# Minibinder variants against a phosphatase-like domain protein

The target is beta-lactamase hydrolase-like protein phosphatase-like domain-containing protein.

Target sequence: MSHQVSITGQITPDQVPMIAENGFKTIINNRPDGEEPNQPTSAEIAAAAEKAGLAYKEVSFAGSELNQTHVEEFADFFNQAAQPILIFCRTGSRSTGIYEAAKRMDLLDD

Starting binder: SPKDRSYLFFGFFKRDGENRMATFVLKGGKLRKVEEYPFLGSVDESKPDDNFVRINAPGLDEKAIRKEIEEIIKKNQ

This is the structural model for those sequences.
Amino acid sequence: MSHQVSITGQITPDQVPMIAENGFKTIINNRPDGEEPNQPTSAEIAAAAEKAGLAYKEVSFAGSELNQTHVEEFADFFNQAAQPILIFCRTGSRSTGIYEAAKRMDLLDD
Amino acid sequence: SPKDRSYLFFGFFKRDGENRMATFVLKGGKLRKVEEYPFLGSVDESKPDDNFVRINAPGLDEKAIRKEIEEIIKKNQ
């Protein structure tokens, strides 16, 4: 019925082991690379996730450029992903928006 | 039908030192706030594009809609 989801701002590769120790099974990244100086790359976080045994998916979009394809890609992965799921972008706003859009479009499985 | 379509927008803002989010629906040319919740993420007022999220909807004047949302948020402080 309910999803075990946490939404946050940017994470670092150094935080991924702690995320795994706290029971998360999946990380979803909604933030494109290169938005700020010294921003961890998707590849660096993906490598840390793989090392920690976490599933990882990037469904990134810039600013207010969310589209139907993004929401569908997110939902398809989300429905297959092991929970709990951590979803992040820069501030959490984009991740909240895509998750809420997927729920309101009735795309997320129970 | 395009005139029957609803468009969904999210706004993220600060109120009384706390971070909030609100859901807005545009239907039939009328924009209204539907829901408001505490927001556990961050609100960066220096980068306002991150404080407005919506599914891309061709044909809408998104700047005007964003401005109207910002006005609704200010009035409801």
């Amino acid at each position: 019925m309910s999803h075990q989801v946490s939404i946050t701002g940017q994470i670092t590769p150094d935080q991924v082991p702690m995320i795994a120790e706290n029971g998360f099974k999946t990380i979803i990244n909604n933030r494109p690379d290169g938005e700020e100086p010294n921003q961890p790359t998707s590849a660096e976080i993906a490598a840390a996730a793989e090392k920690a045994g976490l599933a990882y998916k990037e469904v990134s979009f810039a600013g207010s450029e969310l589209n139907q394809t993004h929401v569908e890609e997110f939902a398809d992965f989300f429905n297959q992903a092991a929970q709990p799921i951590l979803i992040f972008c820069r501030t959490g706003s984009r991740s909240t928006g895509i998750y809420e859009a997927a729920k309101r479009m009735d795309l997320l499985d129970d | 039908s395009p005139k029957d379509r609803s468009y969904l927008f999210f706004g993220f803002f600060k109120r009384d030192g706390e971070n909030r989010m609100a859901t807005f629906v545009l239907k039939g040319g009328k924009l209204r706030k539907v829901e408001e919740y505490p927001f556990l993420g961050s609100v960066d007022e220096s980068k306002p594009d991150d404080n407005f999220v919506r599914i891309n909807a061709p044909g809408l004047d998104e700047k005007a809609i964003r401005k109207e949302i910002e006005e609704i948020i200010k009035k409801n402080q």

All structures and outcomes here are inferred from computational predictions, and none has been measured.

## The sheet and its flanking loops

The first candidate is Y37K/S42E. The binder's Tyr37, on strand 3, has no steady partner, while its loop residue Ser42 rests against target Thr91 and shares a backbone hydrogen bond with it. After Y37K/S42E, the binder is predicted to gain greatly in affinity, and it becomes the parent, the design on which further swaps are made. Glu42 keeps the serine's contacts, and Lys37 forms a salt bridge with target Glu100. That bridge is the likelier explanation, though the swaps are not separated.

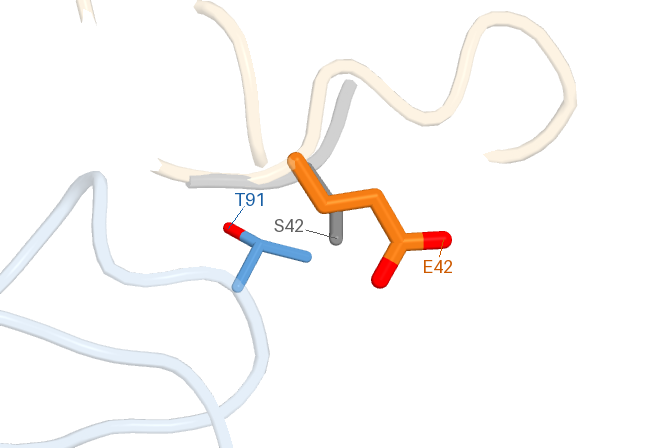
S42E beside target Thr91, with the old side chain gray, the new one orange and the target blue. Only one of the repeated predictions is pictured each time, with dashes for its possible hydrogen bonds; a bond that most other predictions lack is treated as absent in the text.

L8F/V53A changes the binder's Leu8, on strand 1 against target Arg104, and Val53, on strand 4 against target Arg94. With these swaps, the complex is expected to be far less stable than the parent's. No reliable binding geometry emerges, so the contacts cannot say whether added bulk or lost packing is responsible.

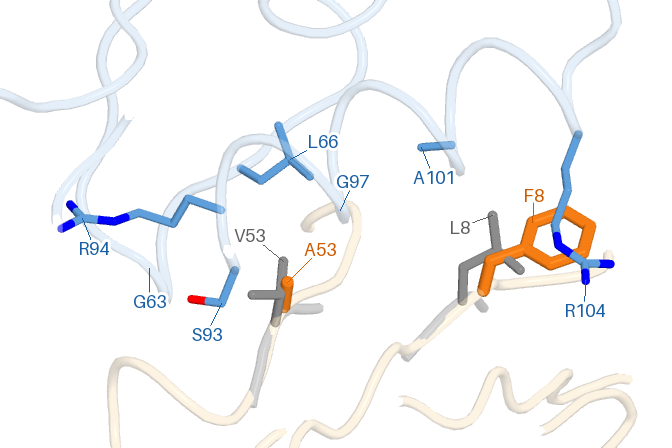
V53A and L8F, with target Leu66, Arg94, Ala101 and Arg104.

Next comes K47N/R54D/N56F. In the parent, Lys47 forms a salt bridge with target Glu36 and lies along Arg90, while the binder's Arg54 and Asn56 hydrogen-bond to target Ser64 and Gln68, respectively. In the model, the swaps appear to leave the binder worse at binding. Asn47 gains a backbone hydrogen bond to target Arg90, and Phe56 meets target Leu66 and Asn67, but the bonds to Glu36, Ser64 and Gln68 disappear. Those polar losses probably outweigh the additions.

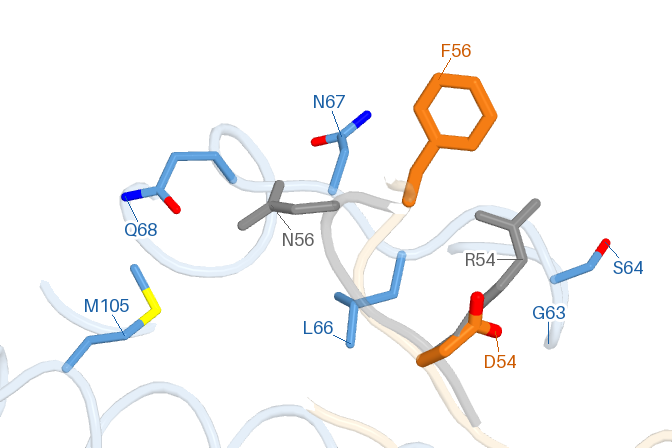
N56F and R54D, with target Ser64, Leu66, Asn67 and Gln68.

## The hydrophobic face of the sheet

L8I/F10Q/I55A alters the binder's Leu8, which meets target Arg104; its Phe10, which covers target Gly97, Glu100 and Ala101; and its Ile55, which touches target Leu66 and Ala101. This variant is predicted to bind far less tightly than the parent. Ile8 still reaches Arg104 and adds Ala101, but Gln10 keeps only Gly97, and Ala55 just grazes Leu66. Glycine leaves an open patch on a helix that suits a flat ring, so reduced hydrophobic cover is a plausible cause.

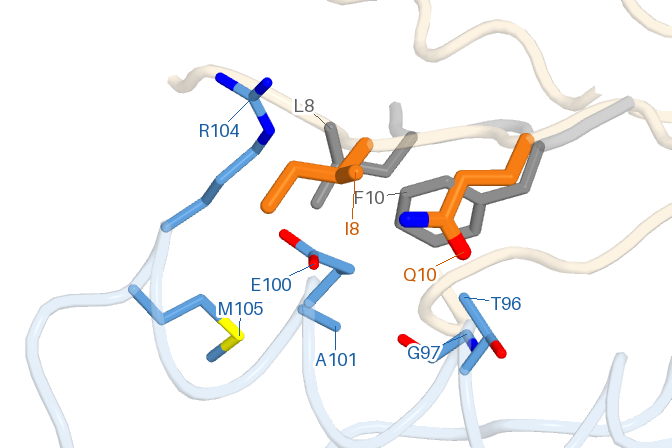
F10Q and L8I, with target Gly97, Glu100, Ala101 and Arg104.

F10T/E35R/I55W again replaces the binder's Phe10 and Ile55, which flank target Ala101, along with its Glu35, the salt-bridge partner of target Arg104. When these swaps are introduced, the modelled complex is much weaker. The binder's placement is too uncertain to read contacts from. A missing ring, a reversed charge facing Arg104 and an oversized tryptophan could each contribute.

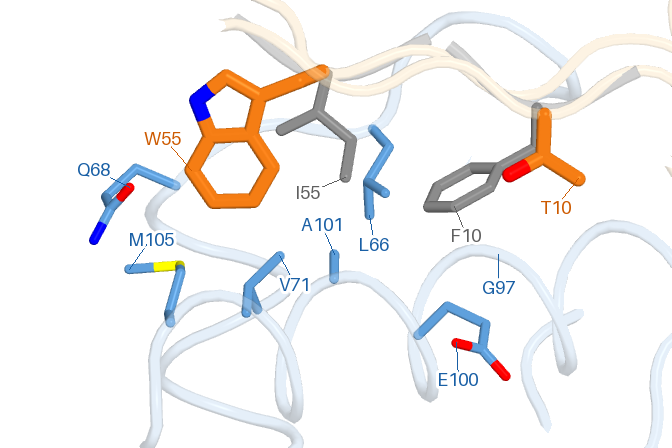
I55W and F10T, with target Leu66, Gly97, Glu100 and Ala101.

F12S/E42S removes the strand 1 ring lying on target Ser93 and Thr96, and returns the binder's position 42, beside target Thr91, to serine. For this pair, predicted binding is far lower, and no dependable arrangement is found. Ser42 makes the same contacts in the starting design as Glu42 does in the parent, so suspicion falls mainly on losing Phe12.

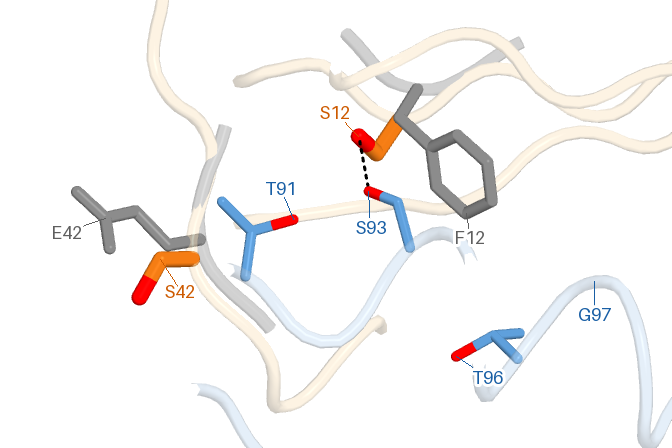
F12S and E42S, with target Thr91, Ser93 and Thr96.

F10R/F12N puts polar side chains in place of both rings covering the target helix from Ser93 to Ala101. After these swaps, the binder shows a large computed loss in affinity. It has no well-defined position on the target, which would fit the rings serving as a hydrophobic anchor, since arginine and asparagine are costly to bury.

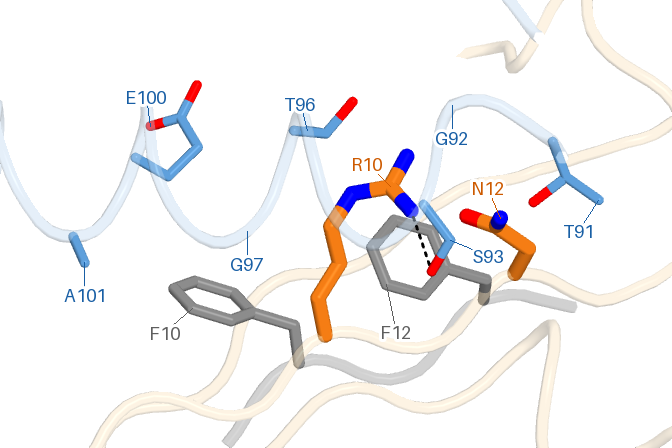
F10R and F12N, with target Ser93, Thr96, Gly97 and Glu100.

## The rim and the central strands

E42Y/R54Q changes the binder's Glu42, against target Thr91, and Arg54, which hydrogen-bonds to the backbone of target Ser64. With both swaps, the complex is predicted to be about as stable as before, and the parent is retained. Tyr42 keeps the backbone bond to Thr91, while Gln54 lies against Ser64 and pairs its backbone with target Gly63. Main-chain bonding may explain why these sites accept such different side chains.

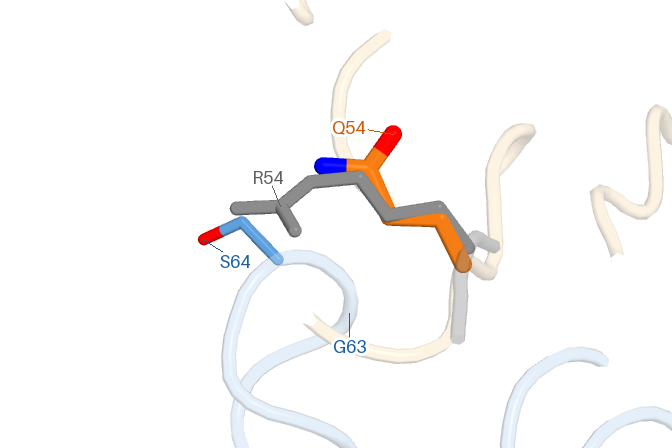
R54Q, with target Gly63 and Ser64.

In F10I/K37Y/F52T, the binder gives up the ring over target Gly97, the lysine paired with target Glu100, and Phe52, which only brushes target Gly63. The model suggests this leaves it far worse at binding. Ile10 touches only Glu100, Tyr37 finds no lasting partner, and binder Glu35 loses its bridge to target Arg104. Poorer packing and lost charge pairing probably both count.

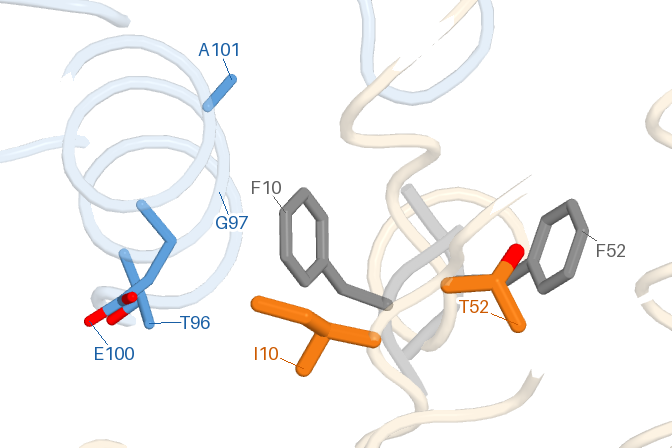
F10I and F52T, with target Thr96, Gly97, Glu100 and Ala101.

F12W/K47L/E62D enlarges the ring on target Ser93 and Thr96, removes the lysine bridging to target Glu36, and shortens the binder's Glu62, a helix residue at the edge of target Ser64. This variant is expected to bind much less tightly than the parent. Its placement is unreliable, so crowding by tryptophan is only a guess.

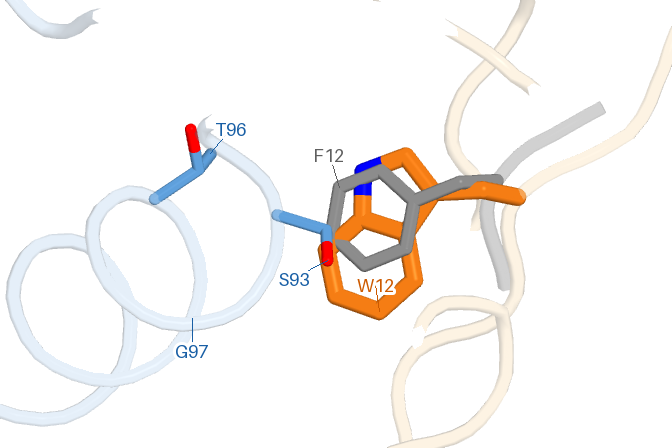
F12W, with target Ser93, Thr96 and Gly97.

F12L/F52Y/R54V replaces the same ring over target Ser93 and Thr96, together with the binder's Phe52 near target Gly63 and its Arg54 on target Ser64. With these swaps introduced, the predicted complex is far weaker, and there is no trustworthy structure to interpret. Leucine is still hydrophobic, so the binder's position 12 may need phenylalanine's shape, although the accompanying swaps cloud that reading.

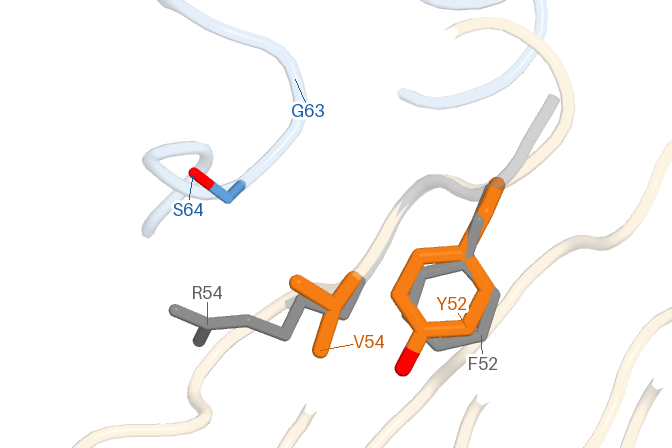
R54V and F52Y, with target Gly63 and Ser64.

L8V/D50H shortens the binder's Leu8, against target Arg104, and replaces its Asp50, a loop residue with a salt bridge to target Arg90 and a backbone hydrogen bond to Ser93. For this candidate, computed binding is much lower. Val8 still touches Arg104, and His50 hydrogen-bonds to Arg90 and Ser93. However, the Asp50 salt bridge is gone, as is the bridge from binder Glu35 to Arg104, suggesting that these arginines prefer acidic partners.

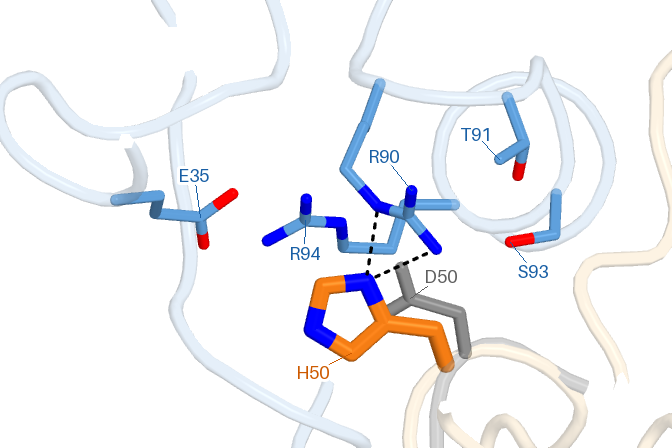
D50H, with target Arg90, Thr91, Ser93 and Arg94.

F10L/E42S exchanges the ring over target Gly97, Glu100 and Ala101 for leucine, and puts serine back beside target Thr91. After these swaps, predicted affinity falls far below the parent's. Ser42 preserves the Thr91 contacts, but Leu10 touches target Thr96 in place of the ring's partners, and binder Thr23 leaves target Arg104. The missing ring looks the likelier cause.

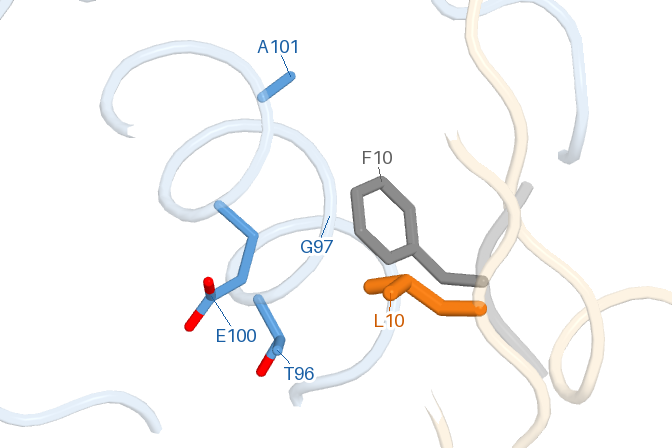
F10L, with target Thr96, Gly97, Glu100 and Ala101.

## Around the target's Arg90 and Ser64 loops

T23V/K47N/R54A changes the binder's Thr23, on strand 2 against target Arg104; its Lys47, between target Glu36 and Arg90; and its Arg54, on target Ser64. With these swaps, the complex is predicted to be more stable, and this candidate becomes the parent. Val23 stays against Arg104, Asn47 makes a backbone hydrogen bond to Arg90, and Ala54 hardly reaches the target. Valine may suit the arginine's aliphatic stem, and asparagine removes a positive charge beside Arg90 at the cost of the Glu36 bridge. K47N also appears in an earlier, weaker candidate, so it cannot simply take the credit.

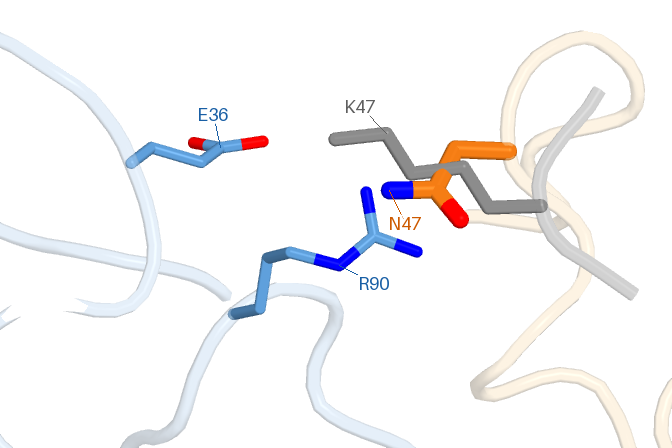
K47N, with target Glu36 and Arg90.

G11F/K37Y/N47D alters the binder's Gly11, which has no regular target contact, its Lys37, paired with target Glu100, and its new Asn47 on target Arg90. In the model, the binder appears far worse at binding. Asp47 gains a salt bridge to Arg90, Tyr37 offers Glu100 only a hydrogen bond, and Phe11 finds no partner. Losing the lysine's charge may matter, or a ring between the binder's Phe10 and Phe12 may disturb the sheet.

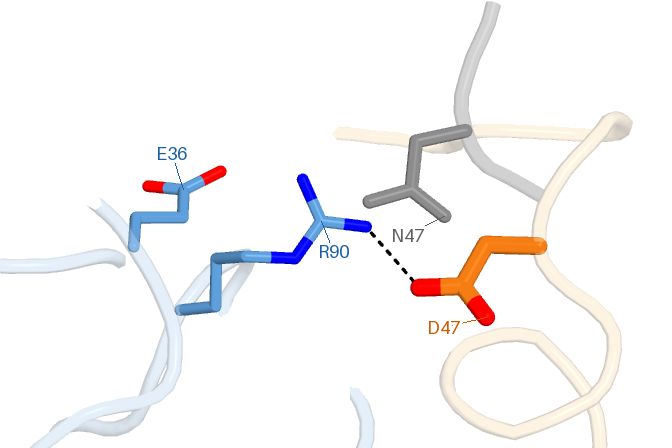
N47D, with target Glu36 and Arg90.

N47K/E62L returns lysine to the site against target Arg90 and replaces the binder's Glu62, which only skims target Ser64. This variant is predicted to bind more tightly than the parent and takes its place. Lys47 recovers the bridge to target Glu36, binder Asp44 again lies against Arg90, and Leu62 settles onto Ser64. Either the restored loop contacts or the new packing could explain the gain, since favorable candidates have now changed position 47 in both directions.

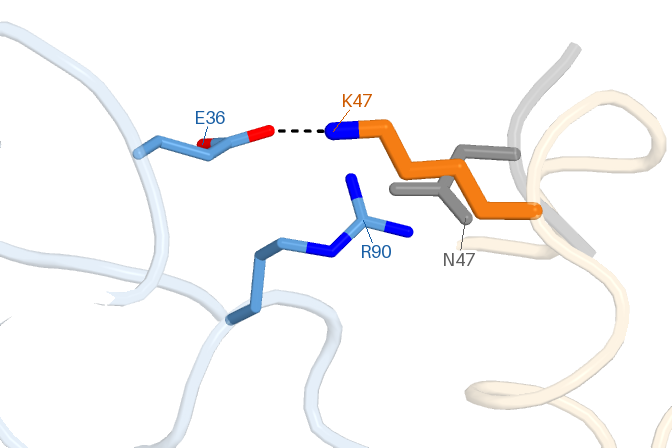
N47K, with target Glu36 and Arg90.

V23R/F52H/N56L replaces the binder's Val23 on target Arg104, its Phe52 near target Gly63, and its Asn56, which lies along target Asn67 and hydrogen-bonds to Leu66 and Gln68. When these swaps are made, the modelled complex is much weaker. His52 gains a backbone hydrogen bond to target Ser64, but Arg23 brings positive charge up to Arg104, and Leu56 retains only the backbone bond to Leu66. Repulsion and lost hydrogen bonds are both plausible causes.

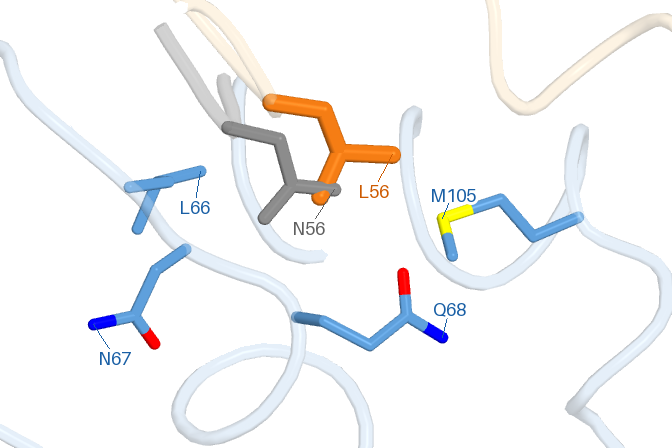
N56L, with target Leu66, Asn67 and Gln68.

K47R/N56E changes the lysine bridging to target Glu36 and the asparagine bonded to both the backbone and side chain of target Gln68. For this pair, predicted binding is lower, and the parent stays. Arg47 reproduces the lysine's contacts, whereas Glu56 keeps the backbone bonds but loses the bond to the Gln68 side chain. This points tentatively to asparagine's amide, which can both donate and accept hydrogen bonds.

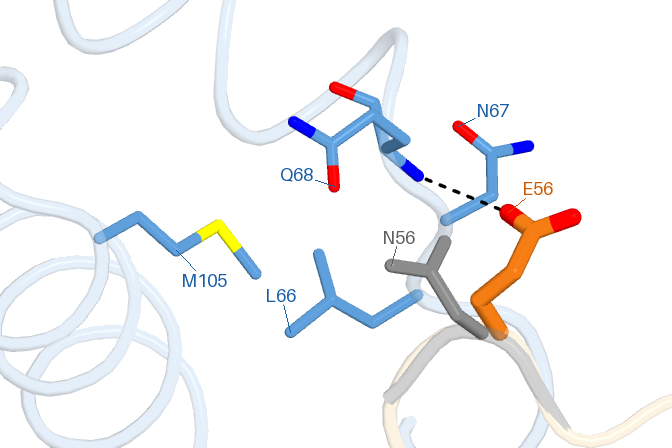
N56E, with target Leu66, Asn67 and Gln68.

## The whole interface

The best design in the series is the N47K/E62L candidate. It differs from the start by T23V/Y37K/S42E/R54A/E62L and is predicted to bind far better, with a confidently modelled interface.

Final binder: SPKDRSYLFFGFFKRDGENRMAVFVLKGGKLRKVEEKPFLGEVDESKPDDNFVAINAPGLDLKAIRKEIEEIIKKNQ

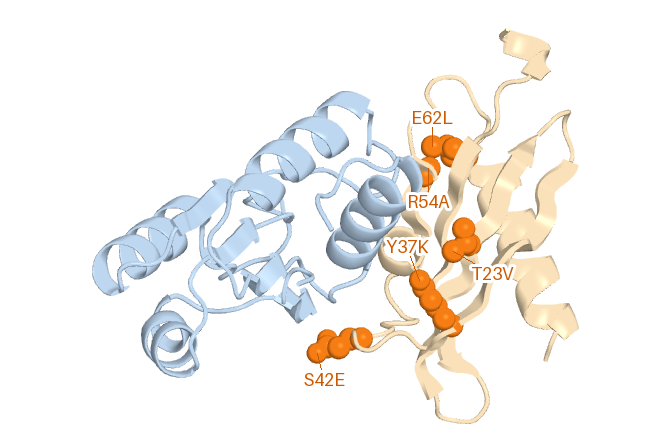
The final complex, with the target pale blue, the binder pale orange and side chains that differ from the start as orange spheres.

The predictions favor a binder that lays Phe10 and Phe12 across the target helix around Ser93, Thr96 and Gly97. Every candidate replacing either ring fares far worse, although each carries more than one swap. Around the rings, the binder's Leu8, Met21, Val23, Phe39, Val53 and Ile55 supply nonpolar packing.

At the edges, the favored binder offers complementary charges: Lys37 for target Glu100, Glu35 for target Arg104, and Asp44 and Asp50 for target Arg90, with Asp50 also reaching Arg94. Along the target loop leading to Gln68, it uses backbone hydrogen bonds, the amide of Asn56 and packing from Leu62. Binder positions 42, 47 and 54 appear more permissive. The predictions argue against replacing the central rings, shrinking their hydrophobic neighbors, giving up the salt bridges from positions 37 and 50, or placing positive charge beside target Arg104.